A binder for this site on the DUF4189 domain-containing protein from Pasteurellaceae faces a problem of mixed chemistry. Hydrophobic side chains on helix, strand and loop lie among charged residues and exposed backbone groups. Burying the former is generally favorable, whereas the latter need new partners if they are to give up their water.

Target sequence: MYNSAPPQGGYSNAQVGPPVGSDYYAAIAINKATGDWGWSSGFVGESAAIMDARLHCEKAERGECEGAATQLNGCLAMASSKDKKGNWTYFFSRSGICGTVEQEALLNCQASKAKNCQIEIRQLDAHYKYYMYQ

Starting minibinder, 68 residues: MTLLELIFEVAGGNLRPARDLLNAMHFILIGMLEYYQRKGDKEKARRVREAIEKIEINMVVVAYLERQ

Co-folded model of the target and the binder:
Amino acid sequence: MYNSAPPQGGYSNAQVGPPVGSDYYAAIAINKATGDWGWSSGFVGESAAIMDARLHCEKAERGECEGAATQLNGCLAMASSKDKKGNWTYFFSRSGICGTVEQEALLNCQASKAKNCQIEIRQLDAHYKYYMYQ
Amino acid sequence: MTLLELIFEVAGGNLRPARDLLNAMHFILIGMLEYYQRKGDKEKARRVREAIEKIEINMVVVAYLERQ
């Protein structure tokens, strides 16, 4: 389940983006202490993708987020587990083919024998920002 | 202090002009990247990609400063 999508802007086509065939990064950032997360897409640069994901993850007085996963083109997914002590563990999947990343992230969590696996990010497409203007 | 931080102080926290300019530059440079990639000019494509990456960092810094 995709927790939130970026707003499209009611009048903007500023997200009418670069041509197809460009290489873009998506990124995910996490806060293991709070369970907060953030994401980014549509960046040519990996570092900027990470910085933007961290910016969206960070909330006042809840500590800093860290970059956790990136993908050049294709998709990311993230599952989470919380242990009995309240510690968060995150499991990622990434693929150039987006159709199975959600199931793969869940399987990665389950294969680690973590309990209470759940999906946080179902399918984050690196081209998401530009896709919505097709 | 960066140039963007100085602009923030002078503009009283309104960074919309800087954001709009960075978005426009980003759009143009990505178009240039596609052009040089289609022509097979790897060196110019590399230079344009480097410029795009710098613009993207500035876009994120502006976003950060707008939250302040």

All structures and binding outcomes here come from prediction, and none from measurement. In the starting model, binder helix 3 runs from target F43, V44 and G45 along the target helix bearing S47, A48, M51, D52 and L55, while binder helix 2 also meets V44. Each mutant is made from the working design, the best binder so far, and mutated positions always belong to the binder.

## Positions 30 and 67

The first mutant combines I to Y at position 30 with R to E at position 67. I30 rests against target V44, while R67 lies on target L55 and hydrogen-bonds to its backbone. In prediction, it looks like a far worse binder than the starting design. No reliable pose emerges. Added bulk or reversed charge could be responsible, but the two cannot be separated.

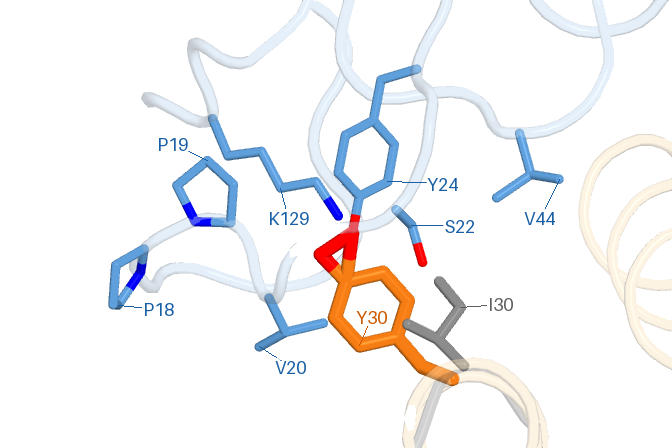
I to Y at position 30, with the old side chain gray, the new one orange, and target residues including P19, Y24 and V44 blue. The close-ups each come from a single predicted structure, whose polar contacts are dashed; some don't hold up in repeat predictions, and the text doesn't count them.

## Positions 26, 53 and 57

The mutations are H to I at position 26, E to H at position 53 and I to Q at position 57. H26 grazes target Y130, E53 meets target G45, and I57 covers target S47, A48 and M51. Together they sharply decrease predicted affinity, and the binder cannot be placed with confidence. A polar amide may suit the largely nonpolar patch under position 57 poorly, though that mutation is not isolated.

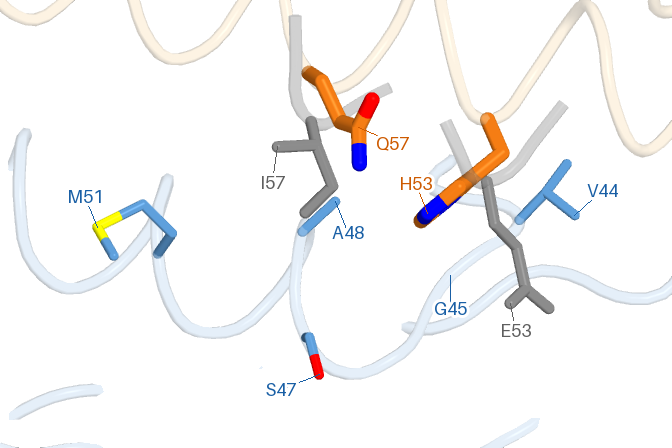
I to Q at position 57 and E to H at position 53, with target G45, S47, A48 and M51.

## Positions 34, 52 and 53

This mutant carries E to I at position 34, I to W at position 52 and E to V at position 53. E34 brushes target P19 and V20, while I52 and E53 sit against target V44 and G45, respectively. All told, it is predicted to bind much more weakly. Its pose is too uncertain to interpret, so crowding of V44 by tryptophan is only one possibility.

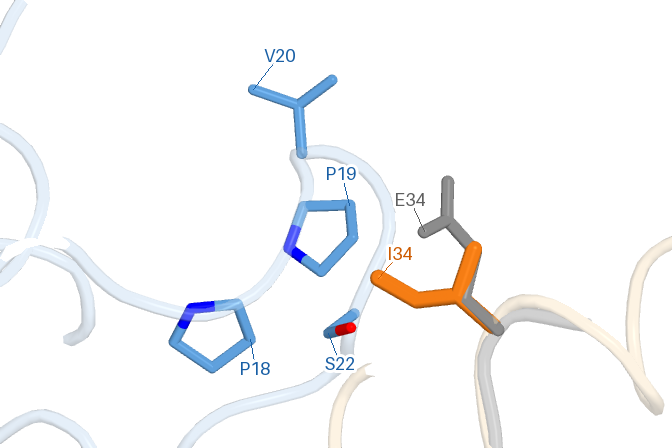
E to I at position 34, with the mutant laid onto the earlier pose beside target P19, V20 and S22.

## Positions 34 and 64

Here E to F at position 34 accompanies Y to V at position 64. E34 lies at the edge of target P19 and V20, and Y64 leans on target L55. Versus the working design, the pair is expected to bind far worse. F34 settles against P19, but V64 scarcely reaches L55, and binder V60 loses target F43. The new loop contact may fail to compensate for looser packing along binder helix 3.

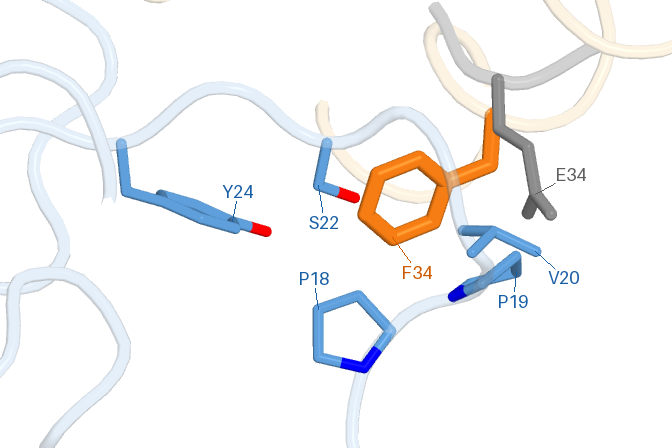
E to F at position 34, with target P19, V20, S22 and Y24.

## Position 26

A single mutation, H to R at position 26, replaces a helix 2 residue that only skims target Y130. Relative to the working design, predicted binding improves. R26 hydrogen-bonds to the backbone of target G42, and binder E53 gains contact with target V44. Arginine's length probably brings a donor within reach of the target strand. R26 is carried forward.

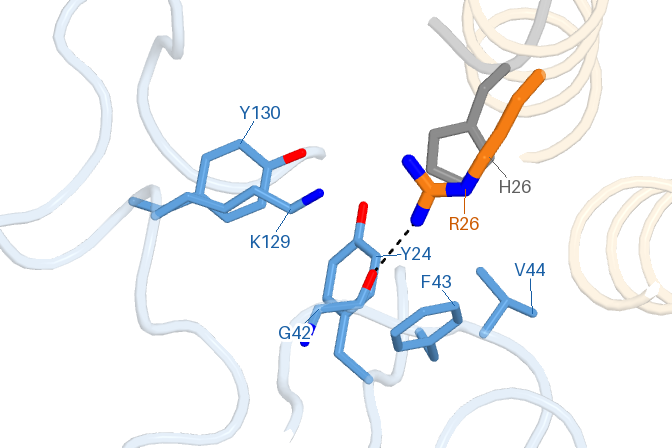
H to R at position 26, with target G42, F43, V44 and Y130.

## Position 59

The mutation M to I at position 59 alters a helix 3 residue with no persistent target contact. Carrying it, the binder is predicted to bind much like the working design. Isoleucine also stays clear of the target, which probably explains the indifference. M59 is retained.

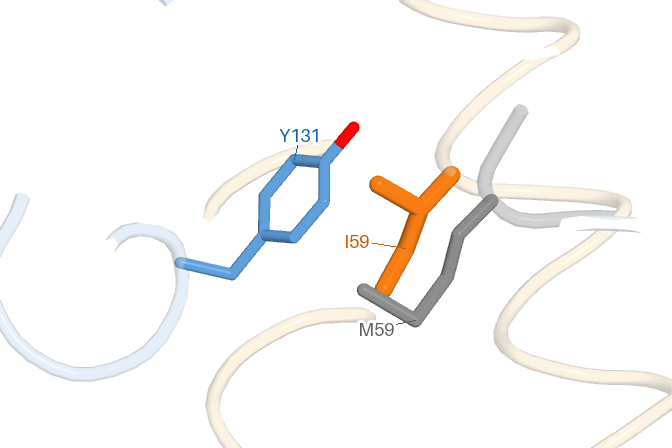
M to I at position 59, with target Y131.

## Positions 37 and 56

This mutant joins Q to E at position 37 with E to M at position 56. Q37 lightly touches target V20, G21 and S22. E56 lies against target F43 and V44 and hydrogen-bonds to the backbone of V44 and G45. The modelled mutant looks like a far worse binder, and it has no dependable pose. Methionine cannot match a carboxylate as a hydrogen-bond acceptor, and E37 might repel nearby target D23. Either could contribute.

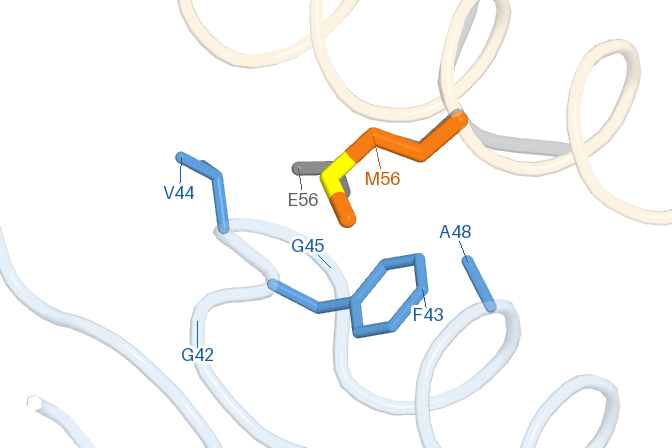
E to M at position 56, with the mutant laid onto the earlier pose beside target F43, V44 and G45.

## Positions 26 and 67

The mutations are R to K at position 26 and R to A at position 67. R26 bonds to the backbone of target G42. In the current model, R67 contacts target Y2 and L55, with hydrogen bonds to Y2 and the backbone of target L55 and E58. The changes greatly decrease computed affinity. K26 keeps the G42 bond and adds one to target Y130, but A67 holds no contact and binder I57 loses target S47. Losing R67 is the likelier cause, although it is not tested alone.

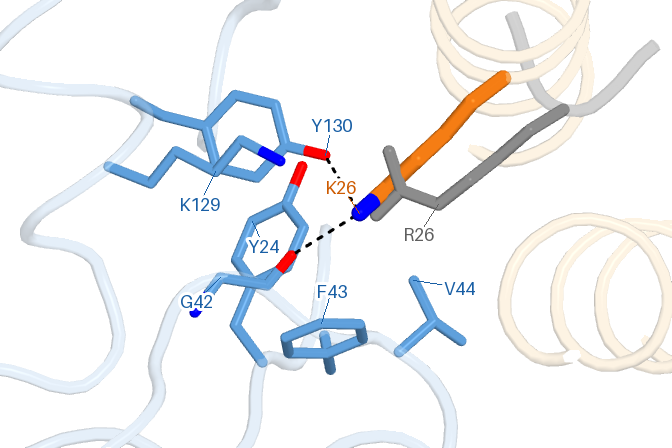
R to K at position 26, with target G42, F43 and Y130.

## Positions 37 and 60

Next, Q to L at position 37 is paired with V to I at position 60. Q37 skirts target V20 to S22, whereas V60 sits among target F43, M51 and D52. Overall, the mutant is expected to bind much more weakly. L37 remains peripheral, and I60 exchanges F43 for target A48. Binder E53 and I57 lose target V44 and S47, respectively. One extra carbon may disturb a close fit, though L37 cannot be excluded.

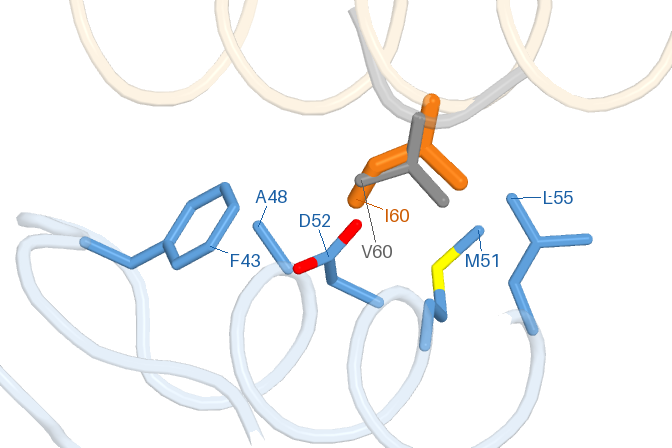
V to I at position 60, with target F43, A48, M51 and D52.

## Positions 34, 37 and 63

This mutant has E to D at position 34, Q to K at position 37 and A to K at position 63. E34 rests on target P19, Q37 brushes target V20 to S22, and A63 just reaches target L55. Against the working design, it is predicted to bind better.

D34 meets target G21 and hydrogen-bonds to the side chain and backbone of target S22, and K37 forms a salt bridge with target D23. K63 pairs with target D52, lies along L55 and hydrogen-bonds to target H56. Binder I30 gains contact with target V44 as binder E53 loses it. Matching the target's acidic groups plausibly helps, but no single mutation can take the credit. All three are carried forward.

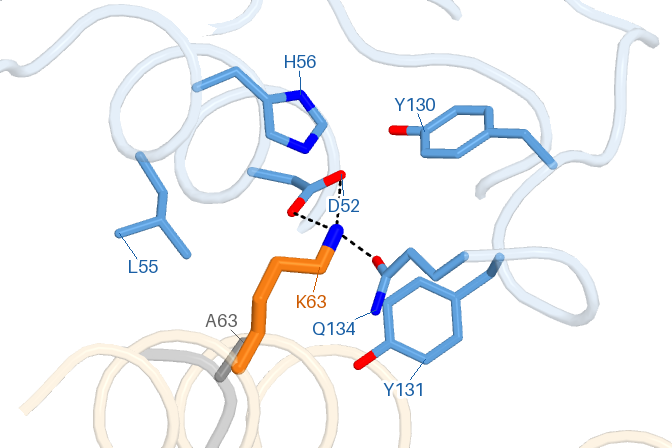
A to K at position 63, with target D52, L55 and H56.

## Position 55

The mutation I to V at position 55 shortens a helix 3 residue that does not steadily engage the target. Predicted binding persists essentially unchanged. Valine makes no lasting contact either, so the missing carbon seems unimportant to the interface. The working design keeps I55.

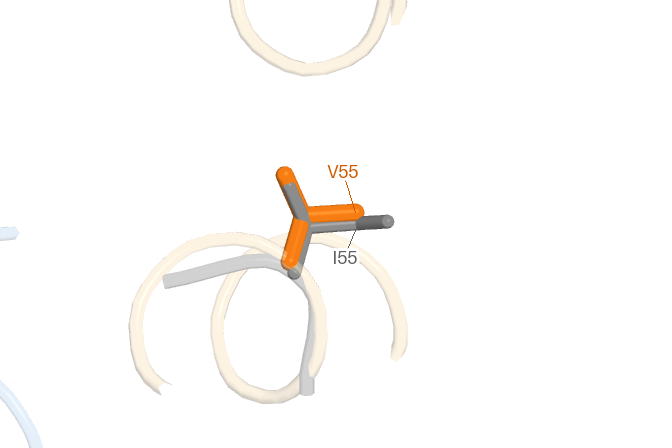
I to V at position 55, with no target residue close enough to be drawn.

## Positions 19 and 57

Here R to L at position 19 comes with I to V at position 57. R19 has no regular target partner, while I57 covers target A48 and M51. With both mutations, the binder is expected to bind like the working design. L19 reaches target Y133, and V57 keeps only M51. The gain and loss may cancel, or both may be small. Neither mutation is kept.

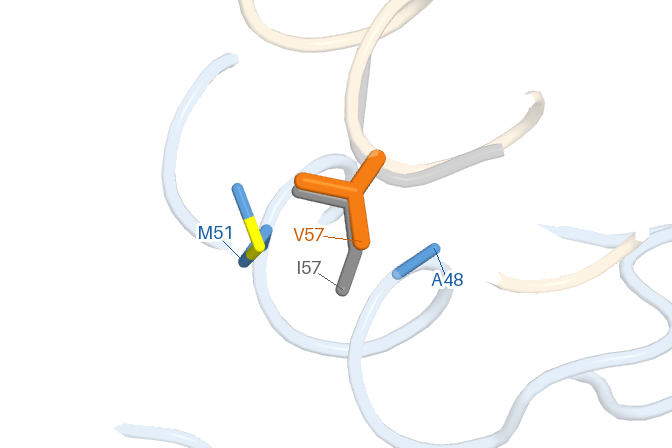
I to V at position 57, with target A48 and M51.

## Position 64

The mutation Y to R at position 64 replaces the ring lying against target L55. In the model, this mutant looks neither better nor worse as a binder. R64 still covers L55, suggesting that a long aliphatic stem can stand in for the ring. Elsewhere, binder I30 gains target P19 and binder D34 loses its bonds to target S22. Y64 stays.

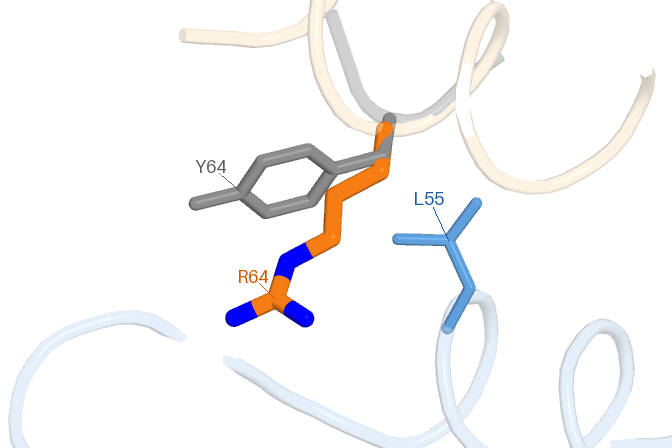
Y to R at position 64, with target L55.

## Position 37

The mutation K to S at position 37 replaces the salt-bridge partner of target D23. It does not appreciably alter predicted affinity. S37 has no stable contact, and binder D34 also loses its bonds to target S22. These loop interactions therefore seem to add little, perhaps because water competes for them. K37 remains in the working design.

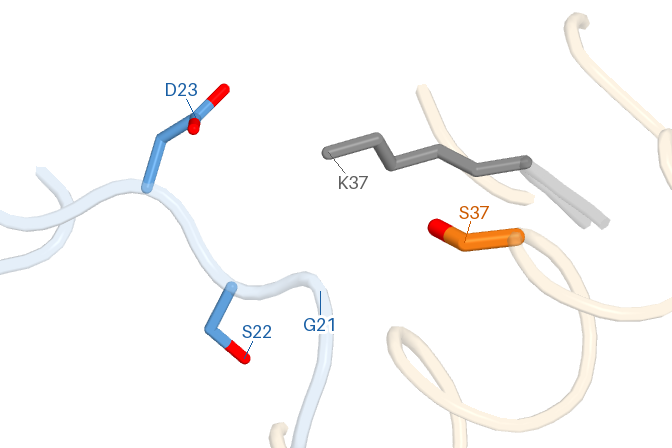
K to S at position 37, with target G21, S22 and D23.

## Position 34

With D to N at position 34, an amide replaces the carboxylate that meets target G21 and bonds to target S22. On balance, the mutant is predicted to bind about as strongly. N34 keeps only the bond to the S22 side chain, and binder I30 gains target P19. A negative charge appears unnecessary here, but the mutation is not adopted.

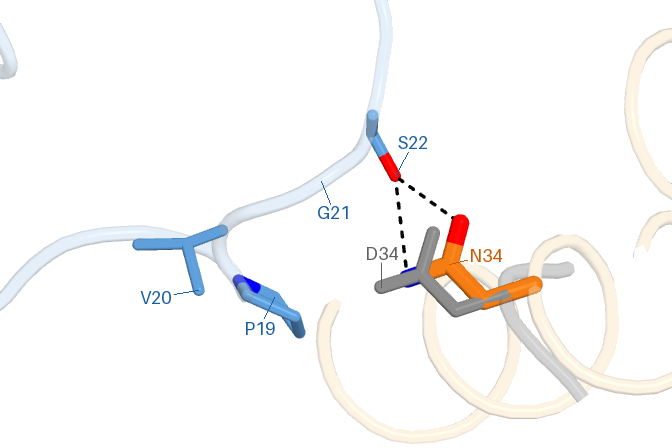
D to N at position 34, with target P19, G21 and S22.

## Positions 33, 34 and 65

This mutant combines L to W at position 33, D to N at position 34 and L to M at position 65. L33 grazes target S22, D34 engages target G21 and S22, and L65 has no steady partner. Versus the working design, it is computed to bind about equally well. W33 spreads over target S22, D23 and V44, N34 bonds to S22, and M65 stays uninvolved. Binder K37 loses its salt bridge to D23, so new packing may simply replace polar contacts. None is carried forward.

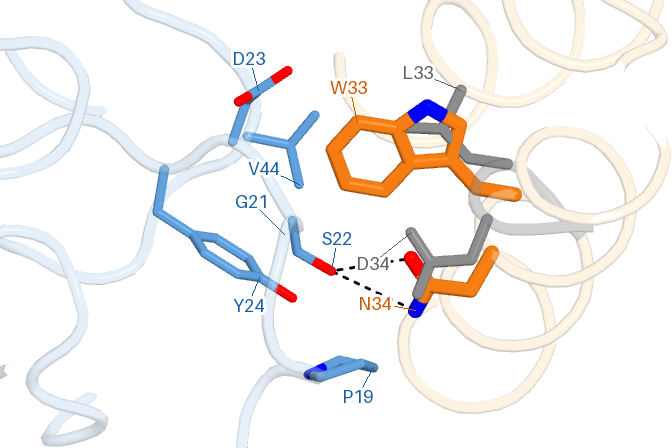
D to N at position 34 and L to W at position 33, with target S22, D23 and V44.

## Positions 17 and 23

The mutations P to I at position 17 and N to Y at position 23 affect helix 2 residues without consistent target contacts. Relative to the working design, modelled binding improves. I17 remains off the interface and Y23 only brushes target Y131, but binder R26 now lies against Y131 and hydrogen-bonds to it. The benefit may be indirect, through tyrosine positioning R26 or proline's removal adjusting the helix. Both mutations are carried forward.

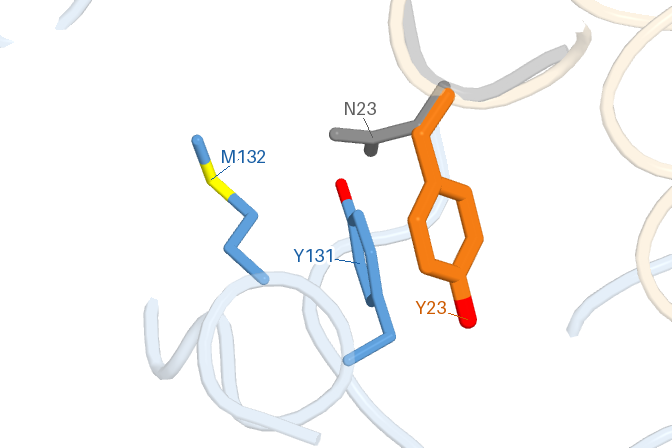
N to Y at position 23, with target Y131 and M132.

## Position 33

Now L to W at position 33 is made alone, in a design where L33 has no sustained target contact. Carrying it, the binder is predicted to bind far worse than the working design. The pose shifts: W33 lies on target R54, L55 and E58, and binder I57 loses target S47, A48 and M51. The indole may favor a different placement at the expense of central packing. Since W33 is tolerated in the earlier combination, its effect seems to depend on the surrounding sequence.

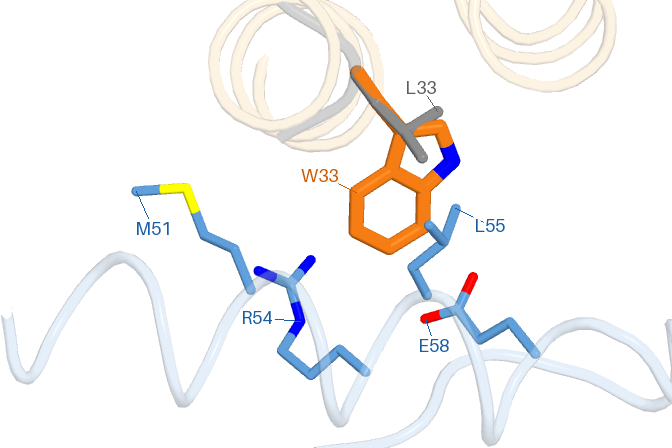
L to W at position 33, with the old binder laid onto the new pose beside target M51, R54, L55 and E58.

## The resulting design

The best design carries P to I at position 17, N to Y at position 23, H to R at position 26, E to D at position 34, Q to K at position 37 and A to K at position 63. It is predicted to bind far better than the starting design, with a confidently modelled interface.

Final sequence: MTLLELIFEVAGGNLRIARDLLYAMRFILIGMLDYYKRKGDKEKARRVREAIEKIEINMVVVKYLERQ

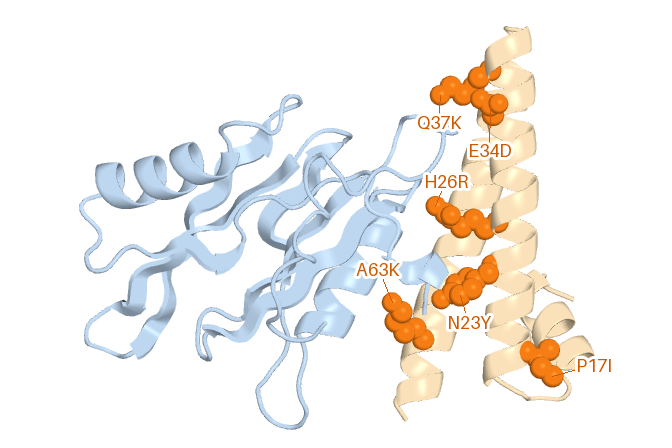
The final complex, with the target pale blue, the binder pale orange and side chains that differ from the start as orange spheres.

The predictions favor an interface carried by binder helix 3. R49 and I52 cover target V44, E53 meets target G45, and the E56 carboxylate bonds to the backbone of both target residues. Compact aliphatic side chains suit the center, with I57 on target S47, A48 and M51, and V60 on target F43, M51 and D52. Long side chains at binder positions 63, 64 and 67 surround target L55, with lysine at 63 also reaching target D52 and H56, tyrosine or arginine serving at 64, and arginine at 67 bonding to the backbone.

On binder helix 2, the predictions favor arginine at position 26, the one individually isolated gain, which ultimately engages target G42 and Y131. Binder positions 34 and 37 accept several polar residues. The models disfavor tryptophan at position 33 in the final sequence. Less certainly, because the evidence comes from combined mutations, they also argue against added bulk at positions 30, 52 and 60, a polar residue at 57, a short one at 64, and replacement of binder E53, E56 or R67.